The surface covered by the binder is a largely nonpolar patch, built mostly from target helices, with basic side chains around its rim. It belongs to a DUF3861 domain-containing protein from Alphaproteobacteria, and the binder is a 64-residue miniprotein that lays two helices across it.

Target sequence: MAHTYRVTVERLEGGVPSAADEALVFQTTNHDDLFKILSAVRQKQLLAEDETAEFTIGLKLFAEVLMRHRADPPFKELFPHIGSFMKSLKR
Starting binder sequence: EEEEEEALTDEENERMWALFNRILTLLLAGAPDGADSEEYEREVDRLMDEFERLMRRFLAEQAQ

A model of the two together, with the target as the first chain:
């Protein structure tokens, strides 16, 4: 079943949220509990903590859209490469 | 009628997504604590084989 999240993106200027730009806010649904996945990835310490979230969240958001559209061009062409990618990682 | 490439059921589609997520987590995080590399590799292999079978059925349906 799906989990629903709110994602907020704020542009930073000098380390503080930009007064000129509104935050981008959108809702997303994912098949997995993103916090459980982050916890598992973080425990292995393969990446810095901020990179762990960046990579894991980015990949999970991208993959959800890819999987949702796996029958539709151009995503259809990308989908079989996911299997090849994972095989390469497992090596 | 012989329909070798039946459409994935809702359960099989959910399973394919769950497999993808699990495999990706294992590949990113490496072997779980307490598991040796053989156990890790066997689990990843098993999951990838199942994912590939489901993916191949899915792609074959799309090619028809």
């Amino acid at each position: 079943m799906a989990h629903t999240y709110r994602v907020t993106v704020e542009r930073l200027e000098g380390g503080v949220p930009s007064a000129a730009d509104e935050a981008l806010v959108f809702q997303t649904t994912n098949h997995d509990d993103l916090f459980k996945i982050l916890s598992a990835v973080r425990q292995k310490q393969l990446l810095a903590e901020d990179e762990t979230a960046e990579f894991t969240i980015g990949l999970k958001l991208f993959a959800e859209v890819l999987m949702r559209h796996r029958a539709d061009p151009p995503f259809k062409e990308l989908f079989p490469h996911i299997g090849s990618f994972m095989k390469s990682l497992k090596r | 009628e012989e329909e070798e490439e039946e459409a994935l059921t809702d359960e099989e589609n959910e399973r394919m997504w769950a497999l993808f997520n699990r495999i990706l987590t294992l590949l990113l995080a490496g072997a779980p604590d307490g598991a040796d590399s053989e156990e890790y590799e066997r689990e990843v292999d098993r999951l990838m084989d199942e994912f590939e079978r489901l993916m191949r059925r899915f792609l074959a349906e799309q090619a028809q």

At the centre of this patch, target residues Phe79, Ile82 and Met86 face both binder helices. Target residues Val41, Phe55 and Leu59 receive the first helix near its end, while Arg70, Lys87 and Lys90 supply positive charge around the edge. In the starting design, binder residues Phe20, Phe51 and Phe58 fill much of the nonpolar area, and Asn13 hydrogen-bonds to target Arg70. Both the structures and the binding effects described here are computed, not measured in an experiment. Each variant is compared with the baseline, meaning the best design so far.

The first variant, M55K, is predicted to improve binding. Met55, on the second binder helix, rests against target Phe79. Lys55 keeps that contact, reaches Pro80 and adds a side-chain hydrogen bond to the Pro80 backbone. That polar bond, unavailable to Met, probably accounts for the gain, although the neighbouring Glu52 loses its salt bridge with target Lys87. The baseline now carries Lys55.

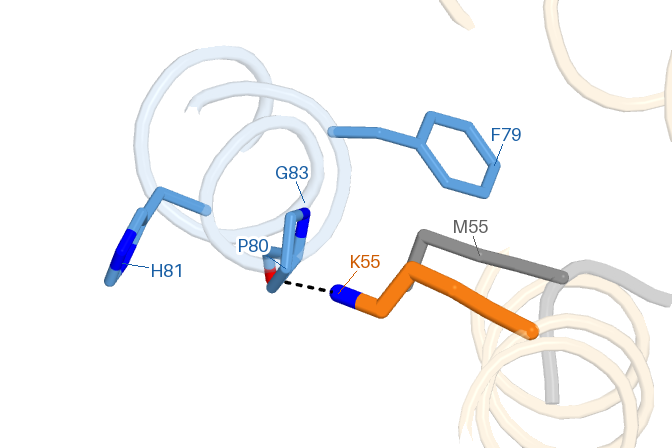
Close-up of M55K, with the old side chain in gray, the new one in orange and target residues Phe79, Pro80, His81 and Gly83 in blue. In every panel, a dashed line is a polar contact in that particular model; some don't hold up in repeat predictions, and the text doesn't count them.

The substitution F58M, further along the same helix, is predicted to impair binding. In the baseline, Phe58 lies against target Arg70, Ala71 and Phe79. Met58 is not placed with confidence in the model, so its contacts cannot be described. Loss of the aromatic ring beside Phe79 is a plausible reason. The baseline keeps Phe58.

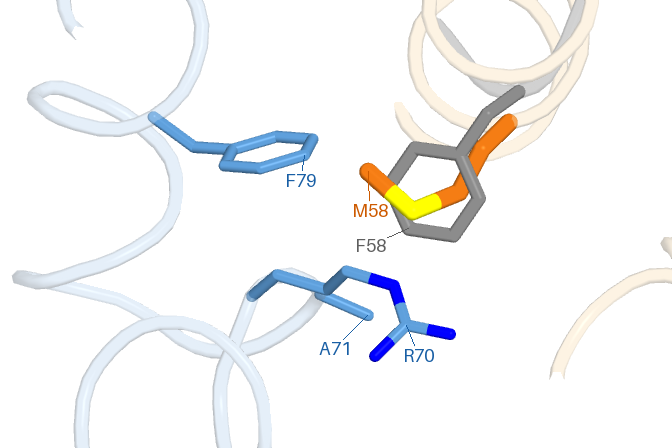
Close-up of F58M beside target residues Arg70, Ala71 and Phe79.

A29I and F51W are made together, and the pair is predicted to be damaging. At the end of the first helix, Ala29 makes only marginal contact with the target, whereas Ile29 packs against target Ala40. Trp51 retains the contacts of Phe51 with Phe79, Ile82 and Met86 and adds Met67. Nearby, however, Met48 loses Met86 and Lys55 loses Pro80. The added bulk may disturb these neighbours, but the pair does not show which substitution is responsible. Neither is retained.

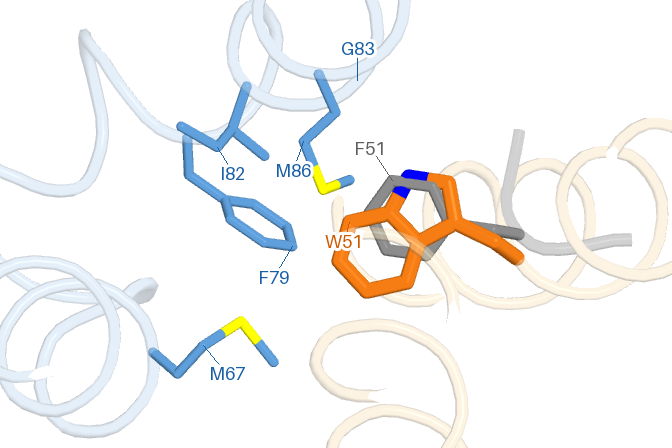
Close-up of F51W with target residues Met67, Phe79, Ile82, Gly83 and Met86.

M48F, on the second helix, is predicted to be tolerated, with binding about equal to that of the baseline. Met48 packs against target Met86 and Lys87; Phe48 keeps both contacts and adds Gly83. Both side chains are large and nonpolar, which may be why the exchange is nearly neutral. The baseline retains Met48.

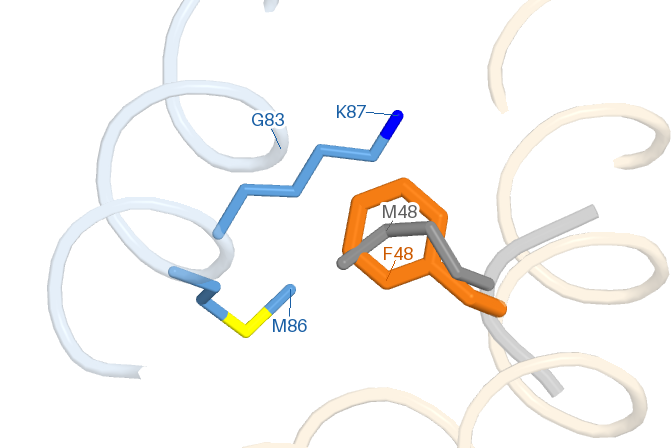
Close-up of M48F near target residues Gly83, Met86 and Lys87.

The next variant combines W17Y with F58V and is predicted to impair binding. Trp17, on the first helix, touches target His31, Met67 and Arg68, while Tyr17 touches Glu64 and Met67. Val58 keeps only Phe79 of the three contacts made by Phe58. The smaller side chain at position 58 covers less of the target, a likely contributor, but the effects of the two substitutions cannot be separated. The baseline is unchanged.

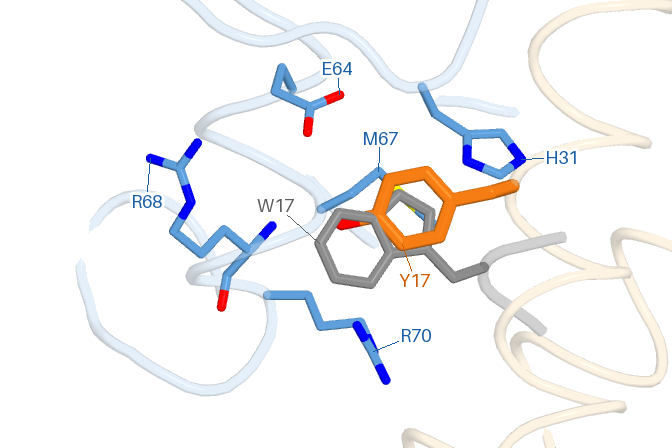
Close-up of W17Y with target residues His31, Glu64, Met67, Arg68 and Arg70.

With T25V, predicted binding stays about the same. Thr25, midway along the first helix, hydrogen-bonds to target Asp32 and packs against Ile37. Val25 cannot make that side-chain hydrogen bond and is modelled against Asp32 alone. The bond therefore appears to contribute little overall. Thr25 remains in the baseline.

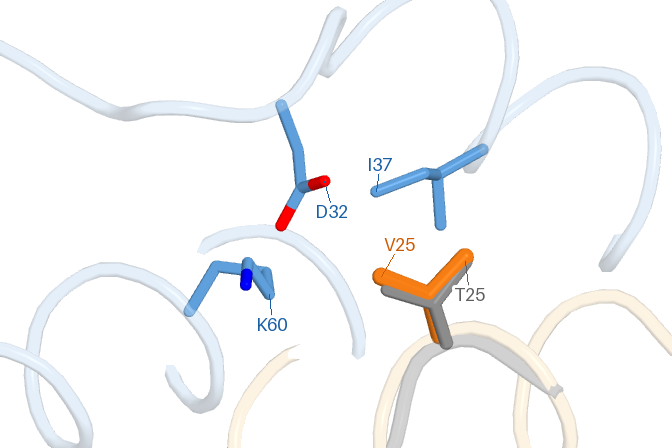
Close-up of T25V near target residues Asp32, Ile37 and Lys60.

T25V returns in combination with L27M, and this double variant is predicted to improve binding. Val25 now packs against target Ile37. At position 27, Leu contacts Met86 and Lys90 and its backbone hydrogen-bonds to Lys44; Met loses that bond but keeps both packing contacts and adds Lys87. Since T25V alone is neutral, L27M or the combination probably matters, though L27M is not tested by itself. Both substitutions enter the baseline.

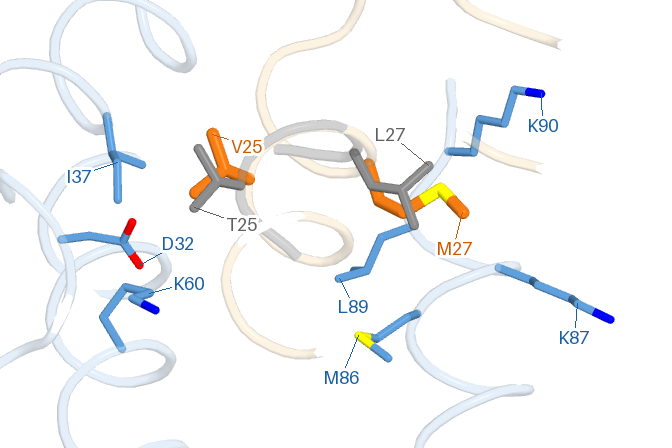
Close-up of L27M and T25V with target residues Asp32, Ile37, Lys60, Met86, Lys87, Leu89 and Lys90.

Position 55 is revisited with K55E, which is predicted to be damaging. Lys55 packs against target Phe79 and Pro80 and hydrogen-bonds to the Pro80 backbone. Glu55 retains only the Phe79 contact. Its shorter, negatively charged side chain seems a poor substitute here, probably because the link to Pro80 is lost. Lys55 stays.

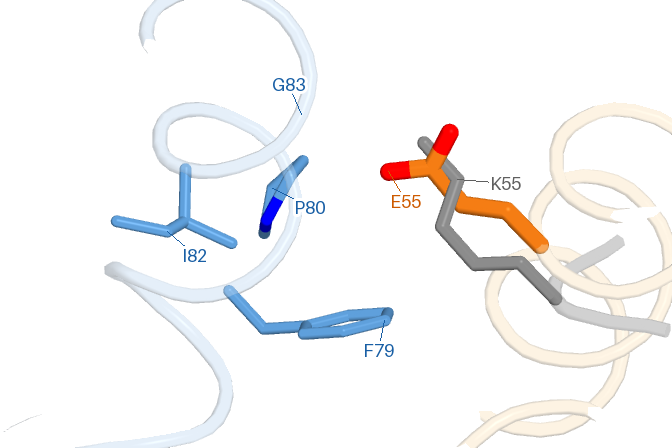
Close-up of K55E beside target residues Phe79, Pro80, Ile82 and Gly83.

M27E is predicted to be tolerated, leaving binding about level with the baseline. Met27 packs against target Met86, Lys87 and Lys90; Glu27 keeps Met86 and Lys90 and exchanges Lys87 for Leu89. The negative charge of Glu may suit this lysine-bearing edge well enough to offset its poorer fit beside nonpolar residues. The baseline keeps Met27.

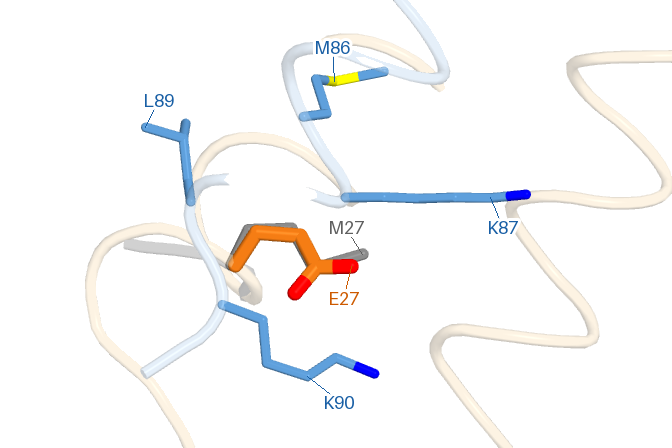
Close-up of M27E with target residues Met86, Lys87, Leu89 and Lys90.

K55M, which restores the original residue at position 55, is predicted to impair binding. Met55 still packs against both Phe79 and Pro80 of the target, but the hydrogen bond to the Pro80 backbone disappears. Glu52 regains its salt bridge with target Lys87, evidently without compensating. The comparison again suggests that the polar bond made by Lys55 is valuable, and Lys55 is kept.

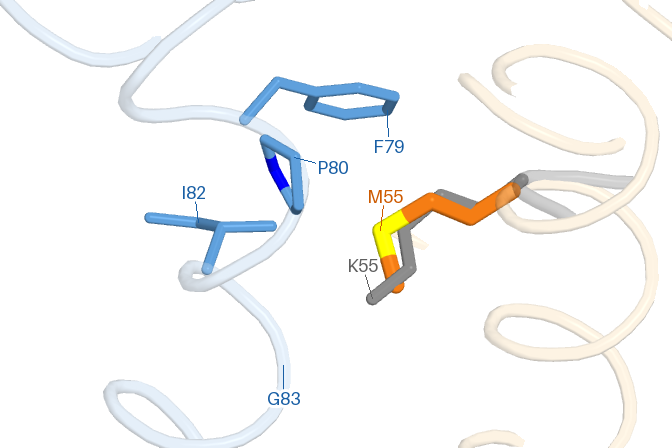
Close-up of K55M near target residues Phe79, Pro80, Ile82 and Gly83.

I23V and M48F are introduced together, and binding is predicted to improve. Val23, on the first helix, retains the contact of Ile23 with target Met86. Phe48 contacts Gly83 and Lys87, whereas Met48 contacts Met86 and Lys87. M48F alone is neutral in an earlier baseline, so I23V or the pairing may be important, but the contacts do not settle the matter. Both substitutions are carried forward.

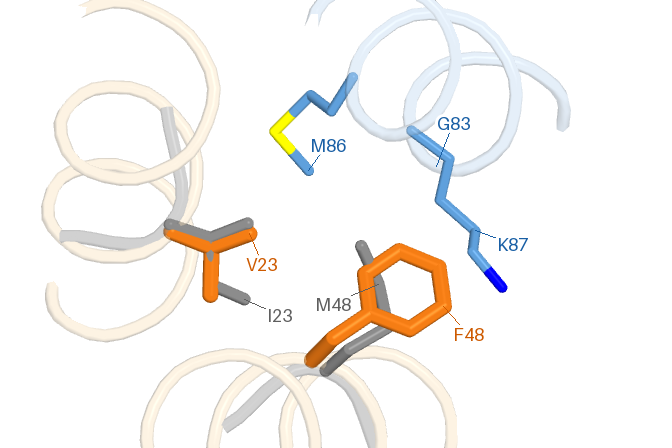
Close-up of M48F and I23V with target residues Gly83, Met86 and Lys87.

The variant A29V is predicted to be neutral. Ala29 sits at the margin of the interface, near target Ala40, Val41 and Lys44; Val29 packs more definitely against Ala40. This small nonpolar addition brings no predicted benefit, perhaps because the site is peripheral. Ala29 remains.

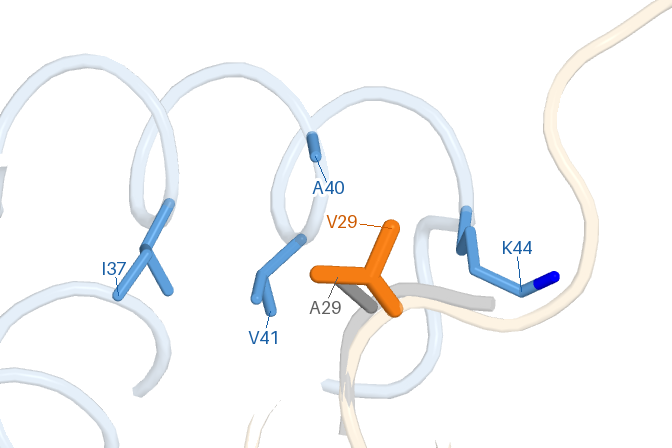
Close-up of A29V near target residues Ile37, Ala40, Val41 and Lys44.

M16W, on the first helix, is predicted to be severely damaging. Met16 packs against target Arg70 and Phe79, and Trp16 keeps both while adding Met67. Yet binder Phe51 loses its contact with Phe79. The much larger side chain may crowd this shared site, so its extra contact does not amount to a better fit. The baseline retains Met16.

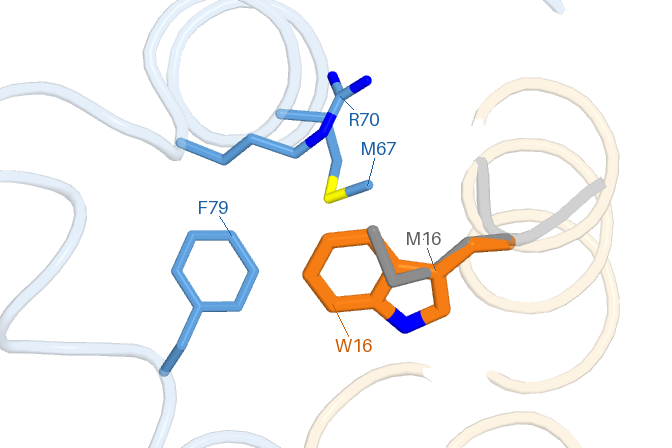
Close-up of M16W with target residues Met67, Arg70 and Phe79.

One turn of sequence numbering does not separate the next site, W17V, which lies directly beside Met16 and is predicted to be advantageous. Trp17 packs against target His31, Met67 and Arg68, while Val17 keeps only His31. The contacts do not explain why giving up the other two should help. Val17 joins the baseline.

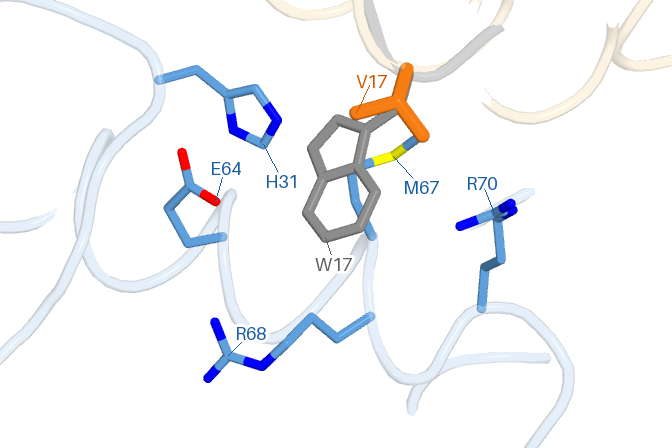
Close-up of W17V near target residues His31, Glu64, Met67, Arg68 and Arg70.

V25H and F48Y together are predicted to be tolerated, with little net change. His25 keeps the Ile37 contact of Val25 and adds packing and a hydrogen bond to target Asp32. Tyr48 maintains the contacts of Phe48 with Gly83 and Lys87. Elsewhere, Asn21 loses its hydrogen bond to target Lys60, which may offset the new one. Neither substitution is adopted.

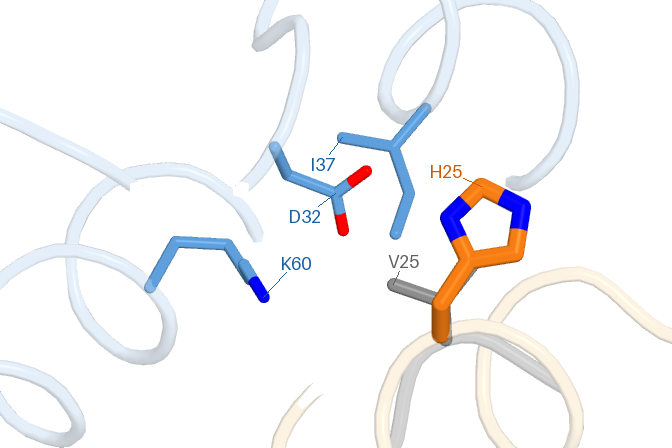
Close-up of V25H with target residues Asp32, Ile37 and Lys60.

The variant E11A with D49E also leaves predicted binding about the same. Neither position has a steady contact with the target before or after substitution, which fits the absence of a clear effect. The baseline retains Glu11 and Asp49.

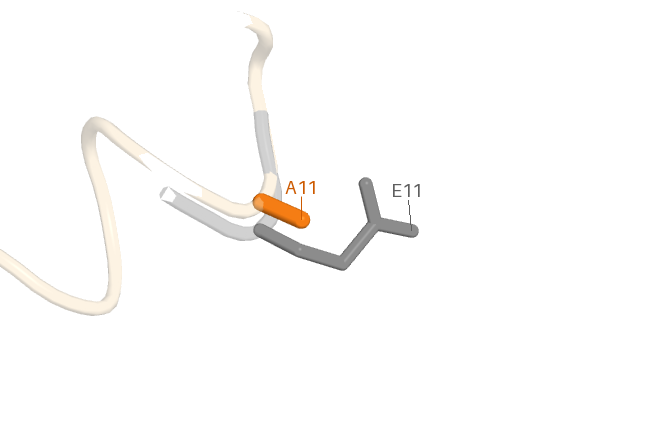
Close-up of E11A, where no target residue lies close enough to be drawn.

The best design overall therefore carries W17V, I23V, T25V, L27M, M48F and M55K. It is predicted to bind far better than the starting design, and its modelled interface is confident.

Final binder sequence: EEEEEEALTDEENERMVALFNRVLVLMLAGAPDGADSEEYEREVDRLFDEFERLKRRFLAEQAQ

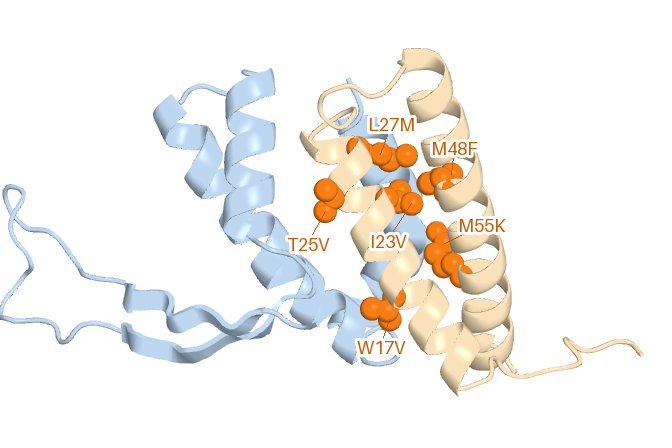
The whole final complex, with the target in pale blue, the binder in pale orange and the side chains that differ from the start as orange spheres.

Taken together, the predictions favor a binder that covers the target's nonpolar centre without overfilling it. Phe20 and Phe51 meet Ile82 and Met86 there, and Phe51 also meets Phe79. Position 58 favors Phe, which spans Arg70, Ala71 and Phe79; Met is predicted to be worse, as is Val when paired with W17Y. Position 16 favors Met over the bulkier Trp. At position 55, the predictions favor a side chain that packs near Phe79 and also hydrogen-bonds to the Pro80 backbone: Lys does both, whereas Met and Glu lack the bond.

Other positions are more permissive. Position 17 favors Val over Trp for reasons the contacts leave open. Position 25 accepts Thr or Val, and His in a neutral pair, while position 27 accepts Met or Glu beside the target's lysines. Position 48 suits large side chains, with Met and Phe near-equal when exchanged alone. The benefits of L27M and I23V remain uncertain because each arrives with a partner. What the predictions advise against is extra bulk at position 16, loss of the aromatic ring at position 58, and loss of the polar link to Pro80; more contacts alone are not a reliable sign of a better design.